# Side-chain changes in a minibinder against UPF0102 protein EXR58_03970

The target is UPF0102 protein EXR58_03970 from a Chloroflexota bacterium.

Target sequence: MDRRRGLGAWGEDLAEKHLRAAGYTILERNVRSRYGEIDIVARDHGCIVFVEVRTRQSRAFTPEESVTTTKRRRVAALGARYMAERGLADAEWRGDMIAVEQDVHGALIRLEHYVSAIEEPSE

Starting binder sequence: MLTEEEKRRILRNARRLERNARDQRELSLEDRRRRRGAPEEELEADERRDERLRRLVLEAAERLRARVRAQ

Folding the sequences together gives this model.
Amino acid sequence: MDRRRGLGAWGEDLAEKHLRAAGYTILERNVRSRYGEIDIVARDHGCIVFVEVRTRQSRAFTPEESVTTTKRRRVAALGARYMAERGLADAEWRGDMIAVEQDVHGALIRLEHYVSAIEEPSE
Amino acid sequence: MLTEEEKRRILRNARRLERNARDQRELSLEDRRRRRGAPEEELEADERRDERLRRLVLEAAERLRARVRAQ
Repeated sequence: MDRRRGLGAWGEDLAEKHLRAAGYTILERNVRSRYGEIDIVARDHGCIVFVEVRTRQSRAFTPEESVTTTKRRRVAALGARYMAERGLADAEWRGDMIAVEQDVHGALIRLEHYVSAIEEPSE
Repeated sequence: MLTEEEKRRILRNARRLERNARDQRELSLEDRRRRRGAPEEELEADERRDERLRRLVLEAAERLRARVRAQ
């Protein structure tokens, strides 16, 4: 086994736990493509939720409150493909972000769930 | 039987899929630029796969539109 569990996997485990506690159903994790990866796919009632998990240690300065246009388009495109491939095109869907912050000792400082943080451009 | 609200939702979903198919093409073009210098066969294979996936999304959008038209 050459894979080591790291900060990202820890953050994704915590995000999944948060989502389950909030009543979401977890459908898949780590859905990959050439464009990137969707960290968690969940369901909130009839809505499919594509979740980006960002994990950092607290000494880093990061503008996590803002999601770039490129990131939004990538998540939306991967999400649309996911919906089409699984026959879910009739369902609502959205993109969320979960920010997980760890201290230097590996303890959780904060987990914040930003609903609809990854919005598509409207027409 | 579809309600008017359901028809509006389905058409909104179809438009979302169509927009994202366009965005997928833009992402593919950006990826190709980043990989300038890669073997042409690899770039062409990736483009064919991206086109198949884009068509899958567009076909899903068309199925949604056809459902509304059948009402």

Every structure and binding outcome here comes from computation, not from experiment.

## The Arg81 helix and Trp93 strand of the target

Variant 1 is Leu53Lys, in binder helix 2, where leucine rests against target Arg81. The change tightens the predicted hold relative to the starting design and is kept. Lysine still lies along Arg81, despite their like charges, and adds a salt bridge to target Glu85, the likely source of the gain.

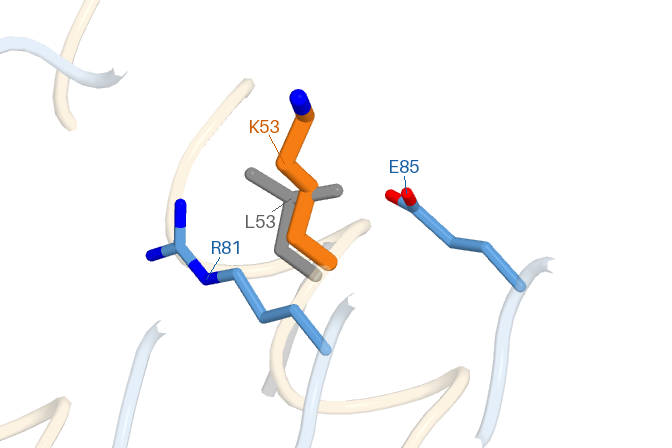
Leu53Lys beside target Arg81 and Glu85, with the old side chain gray, the new one orange and target residues blue. In every panel, a dashed line is a polar contact in that particular model; some don't hold up in repeat predictions, and the text doesn't count them.

Variant 2 is Arg16Met, in helix 1. The arginine touches target Trp93, hydrogen-bonds to its backbone and pairs with target Glu120. The predicted effect is a far looser hold. Methionine keeps only the packing against Trp93, suggesting that arginine's polar interactions matter greatly.

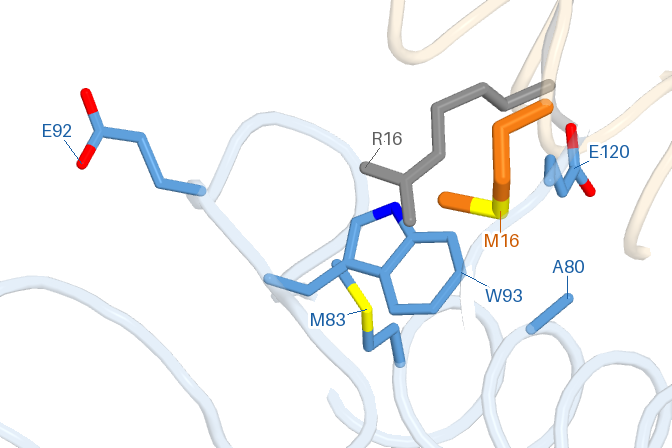
Arg16Met near target Glu92, Trp93 and Glu120.

Variant 3, Leu56Ala, shortens a helix 2 residue that only grazes target Ala84 and Glu85. This binder is predicted to perform about like the best design so far, and leucine stays. Alanine still brushes Ala84, and there was probably little contact to lose.

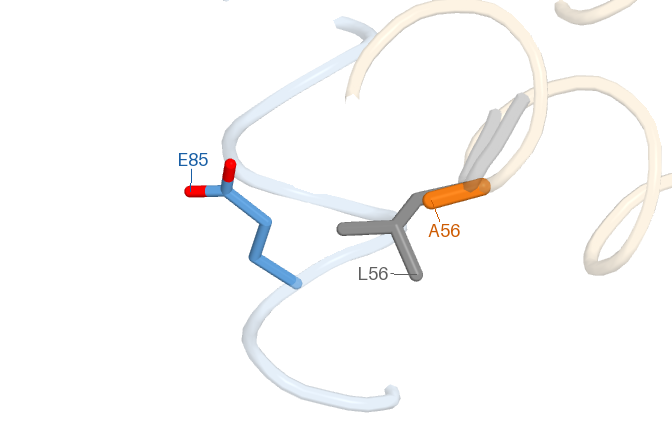
Leu56Ala beside target Glu85.

Variant 4 is Asn20Thr + Gln24Lys + Asp31Glu, all in helix 1. Asn20 sits against target Ala76 and Ala80, Gln24 touches target Ala77 and hydrogen-bonds to Arg81, and Asp31 pairs with target Arg34. Together the changes leave the modelled hold far looser. Thr20 keeps its packing, but Lys24 puts positive charge beside Arg81 and Glu31 loses the salt bridge. Poorer charge matching may contribute, though no change is isolated.

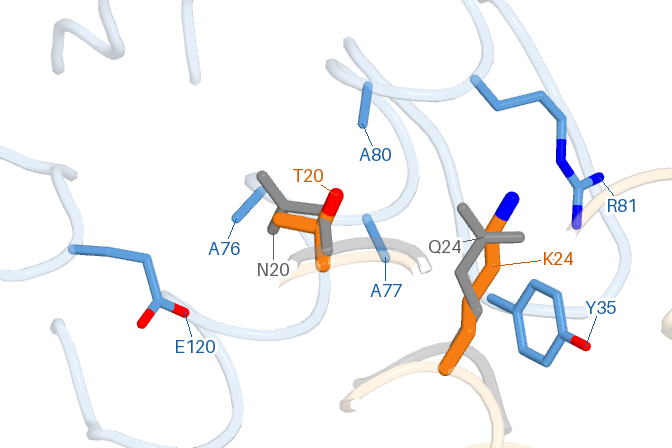
Asn20Thr + Gln24Lys among target Ala76, Ala77, Ala80 and Arg81.

## Target Ala84, Glu85 and the Asp90 loop

Variant 5, Arg12Tyr + Glu30Trp + Lys53Thr, replaces residues that form salt bridges with target Glu92, Arg73 and Glu85, respectively. The computed effect is a looser hold. Those bridges disappear, and Tyr12 reaches target Pro121, Ser122 and the Glu120 backbone instead. Binder Asn13 also loses hydrogen bonds to the backbone of target Ala89 and Asp90, so the cost may be spread over several sites.

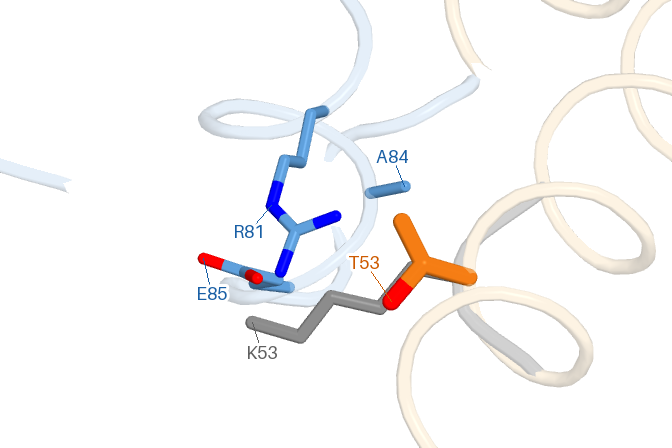
Lys53Thr near target Arg81, Ala84 and Glu85, with the old binder laid onto the new pose.

Variant 6 is Leu64Met, late in helix 2, where leucine lies against target Ala89 and Asp90. This binder is predicted to underperform the best design so far. Methionine keeps only Ala89, and binder Asn13 again loses its hydrogen bonds to that loop. The loop may sit less well against the binder.

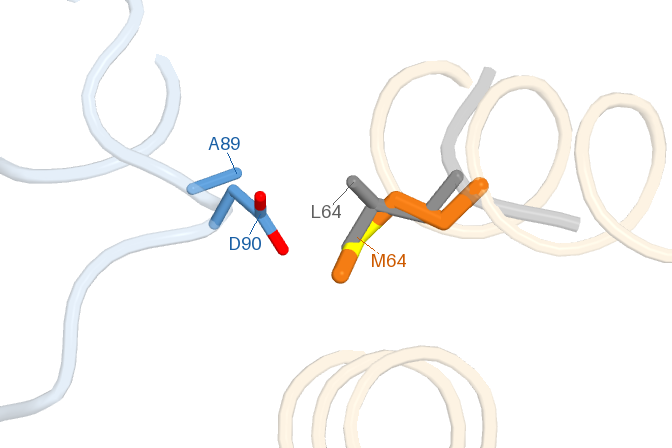
Leu64Met beside target Ala89 and Asp90.

Variant 7 is Arg25Lys + Arg49His + Leu56Ile. Arg25, in helix 1, has no steady target contact. In helix 2, Arg49 is near the like-charged target Arg34, and Leu56 grazes target Ala84 and Glu85. The set leaves the predicted hold tighter and is carried forward with Lys53. His49 only skims target Arg81, while Ile56 settles against Ala84 and Glu85. Less repulsion and closer packing are both plausible causes, but their shares cannot be separated.

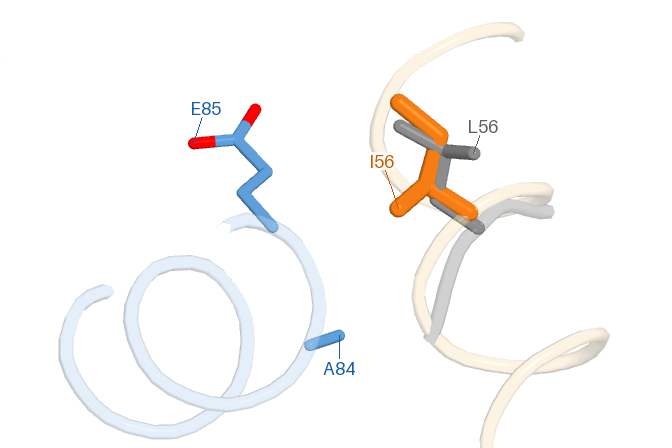
Leu56Ile beside target Ala84 and Glu85.

Variant 8 is Gln24Asn + Val57Thr + Arg67Gln. Gln24 touches target Ala77, while in helix 2 Val57 meets target Arg81 and Ala84, and Arg67 pairs with target Asp90. The expected effect is a far looser hold. The binder cannot be placed reliably, so its new contacts are unknown. A polar group at a packing site or the loss of the charge facing Asp90 could be responsible.

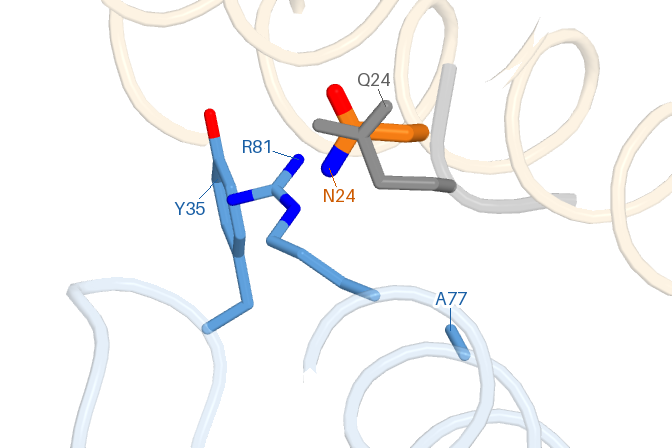
Gln24Asn with target Tyr35, Ala77 and Arg81.

Variant 9 is Lys53Tyr + Ala60Arg + Leu64Arg, along helix 2. Lys53 contacts target Arg81 and Glu85, Ala60 meets target Ala84, and Leu64 meets target Ala89 and Asp90. This binder falls far below the best design so far in predicted binding. Again no dependable bound arrangement emerges. Crowding by arginine in alanine's small space is one possibility.

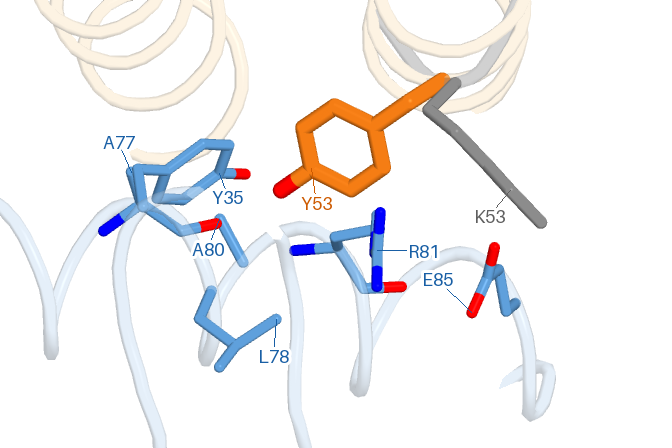
Lys53Tyr near target Tyr35, Arg81 and Glu85, with the variant laid onto the earlier design's pose.

## The target's alanine patch and nearby loops

Variant 10 is Asn20Met. Here the asparagine covers target Ala76, Ala77 and Ala80 and hydrogen-bonds to Glu120. The change leaves the modelled hold far looser. Methionine keeps only Ala76 and Ala80, and binder Leu17 loses contact with target Trp93. Variant 1 improves while losing the same Asn20 contacts, so poor fit of the longer side chain seems likelier than the missing hydrogen bond alone.

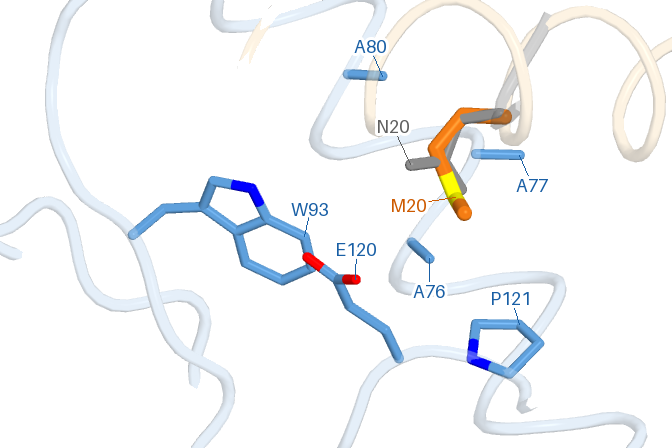
Asn20Met among target Ala76, Ala77, Ala80, Trp93 and Glu120.

Variant 11, Leu64Lys, replaces the leucine against target Ala89 and Asp90. The predicted hold is neither clearly tighter nor looser, and leucine stays. Lysine only brushes Asp90 and the binder shifts, losing bonds to that residue while binder Arg16 gains a salt bridge to target Glu119. Such compensation may explain why lysine is tolerated better than methionine.

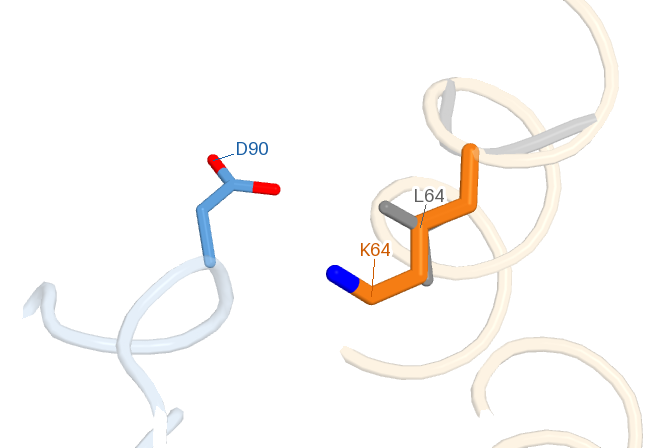
Leu64Lys near target Asp90, with the old binder laid onto the new pose.

Variant 12 is Leu17Gly + Asn20Tyr + Asp50Phe. Leu17, in helix 1, nestles against target Ala80 and Trp93, Asn20 covers the alanine patch, and Asp50, in helix 2, pairs with target Arg34. This binder is predicted to do far worse than the best design so far. Gly17 makes no steady contact, Tyr20 lies against target Ala77 and Arg81, and Phe50 trades its salt bridge for contact with target Tyr35. Lost central packing and glycine's low helix propensity may both count.

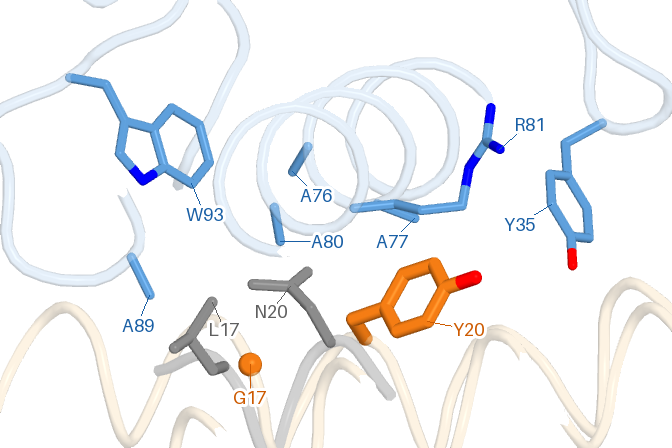
Leu17Gly + Asn20Tyr among target Ala77, Ala80, Arg81 and Trp93.

## Target Arg34, Tyr35 and the neighboring helix

Variant 13, Gln24Met, replaces the glutamine touching target Ala77. It leaves the computed hold about as it was and is not kept. Methionine touches both Ala77 and target Arg81, so extra packing alone appears to offer little here.

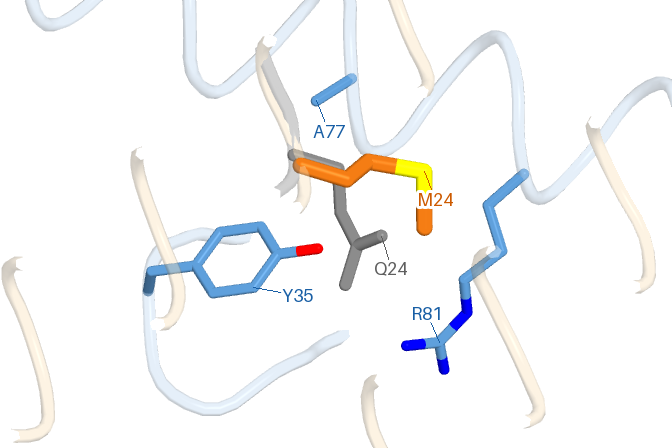
Gln24Met with target Tyr35, Ala77 and Arg81.

Variant 14 is Ser28Trp + Asp46Tyr + Lys53Asn. Ser28, in helix 1, skims target Tyr35, while in helix 2 Asp46 and Lys53 pair with target Arg34 and Glu85, respectively. The predicted effect is a looser hold. Trp28 finds no steady partner, Tyr46 lies against Arg34 and Tyr35, and Asn53 hydrogen-bonds to target Arg81. These contacts may not repay the lost salt bridges, which include that of binder Asp31 to Arg34.

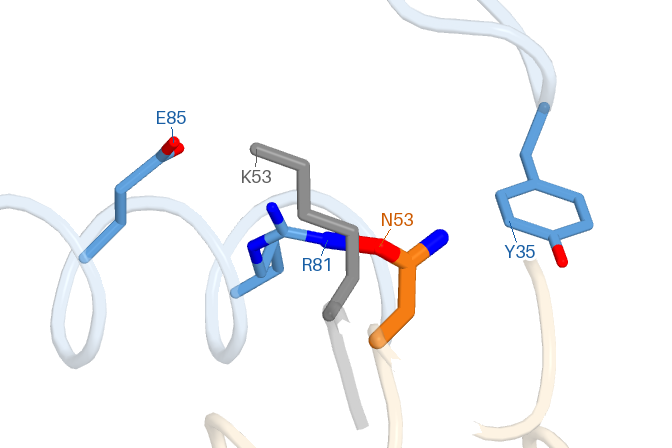
Lys53Asn near target Tyr35, Arg81 and Glu85.

Variant 15 is Arg12Asn + Leu27Asp + Lys53Ser. Arg12 and Lys53 pair with target Glu92 and Glu85, and Leu27, in helix 1, rests against target Tyr35, Arg73 and Arg74. This binder is predicted to roughly match the best design so far and is not adopted. Asn12 loses contact, but Asp27 forms a salt bridge with Arg73 and Ser53 hydrogen-bonds to target Arg81. Gains and losses seem to cancel.

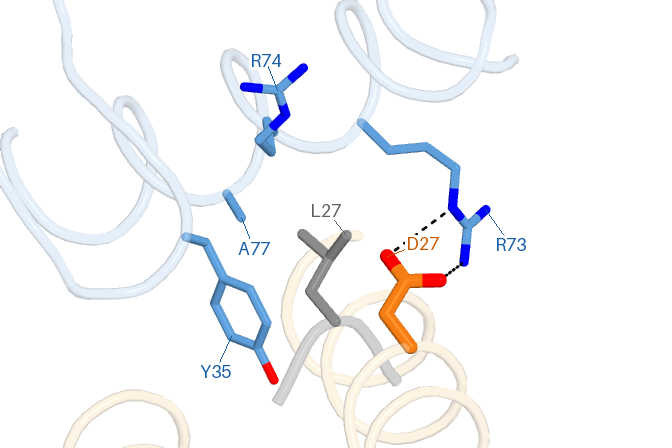
Leu27Asp among target Tyr35, Arg73 and Arg74.

Variant 16, Gln24Asp, again replaces the glutamine against target Ala77. It leaves the predicted hold tighter and is kept. Aspartate touches and hydrogen-bonds to target Tyr35 and forms a salt bridge with target Arg81, which binder Asp50 now also engages. Since methionine brings no gain here, negative charge beside Arg81 is the likely advantage.

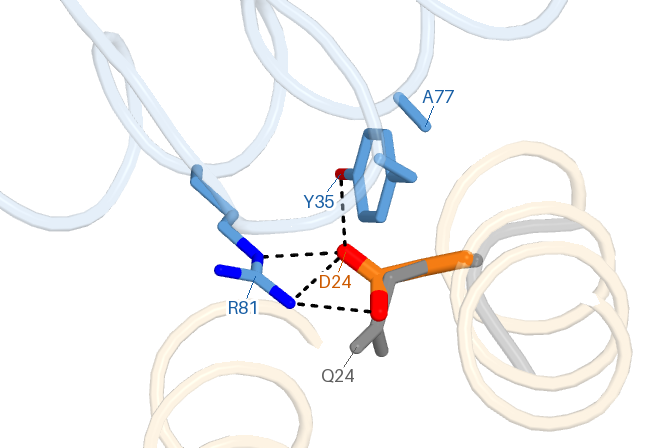
Gln24Asp with target Tyr35, Ala77 and Arg81.

Variant 17 is Asp46Gln. The aspartate meets target Arg34 through packing, a backbone hydrogen bond and a salt bridge. The modelled hold is about unchanged, and aspartate stays. Glutamine retains only the packing, perhaps at little cost because binder Asp31 and Asp50 also pair with Arg34.

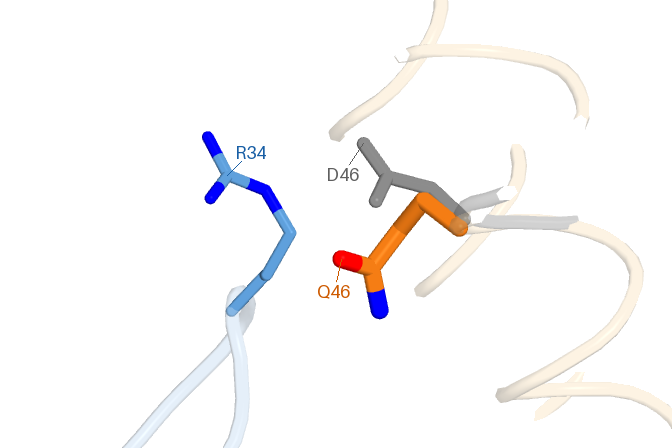
Asp46Gln beside target Arg34.

Variant 18 is Arg16Glu + Leu27Arg + Val57Gly. Arg16 engages target Trp93 and Glu120, Leu27 meets target Tyr35, Arg73 and Arg74, and Val57 covers target Ala80, Arg81 and Ala84. This binder is predicted to fall far short of the best design so far. It shifts on the target, with Glu16 near the like-charged Glu120, Arg27 near Arg81, and Gly57 scarcely reaching Ala84. Repulsion and lost packing probably combine.

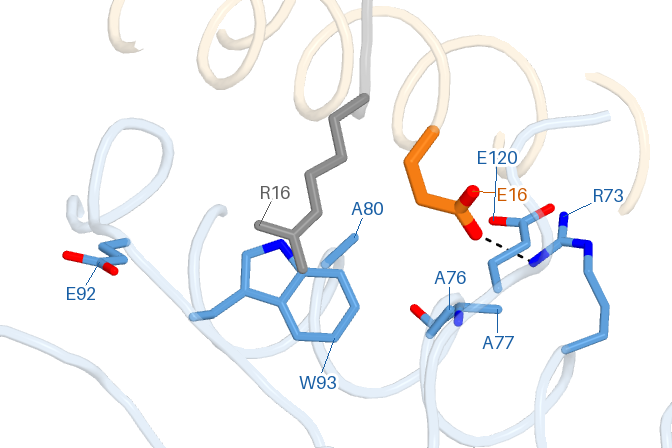
Arg16Glu among target Ala76, Ala77, Ala80, Trp93 and Glu120.

## The whole interface

The best design overall is variant 16, carrying Gln24Asp + Arg25Lys + Arg49His + Leu53Lys + Leu56Ile. Its predicted binding is far better than that of the starting design, and its interface is modelled with confidence.

Final binder sequence: MLTEEEKRRILRNARRLERNARDDKELSLEDRRRRRGAPEEELEADERHDERKRRIVLEAAERLRARVRAQ

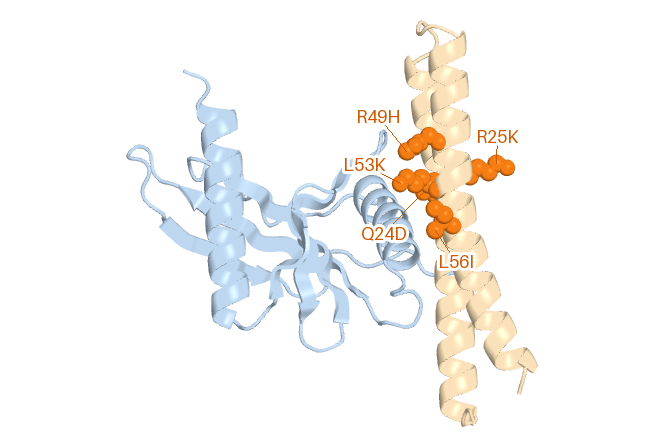
The final complex, with the target pale blue, the binder pale orange and side chains that differ from the start as orange spheres.

The predictions favor arginine at binder position 16, facing target Trp93 and Glu120, and asparagine at 20, over the alanine patch. Methionine at either site is very costly. They also favor aspartate at 24 beside target Tyr35 and Arg81, and lysine at 53 reaching target Glu85, although serine is tolerated there in one combination. At 64, leucine or lysine does better than methionine.

Support for nonpolar packing by binder Leu17, Ile56, Val57 and Ala60 is less direct, coming from combined changes. Acidic side chains also appear to suit target Arg34, though binder Asp46 alone is dispensable. Those combinations argue against new positive charge at binder positions 24 and 27, negative charge at 16, glycine at packing sites, and trading several salt bridges for bulky aromatic side chains.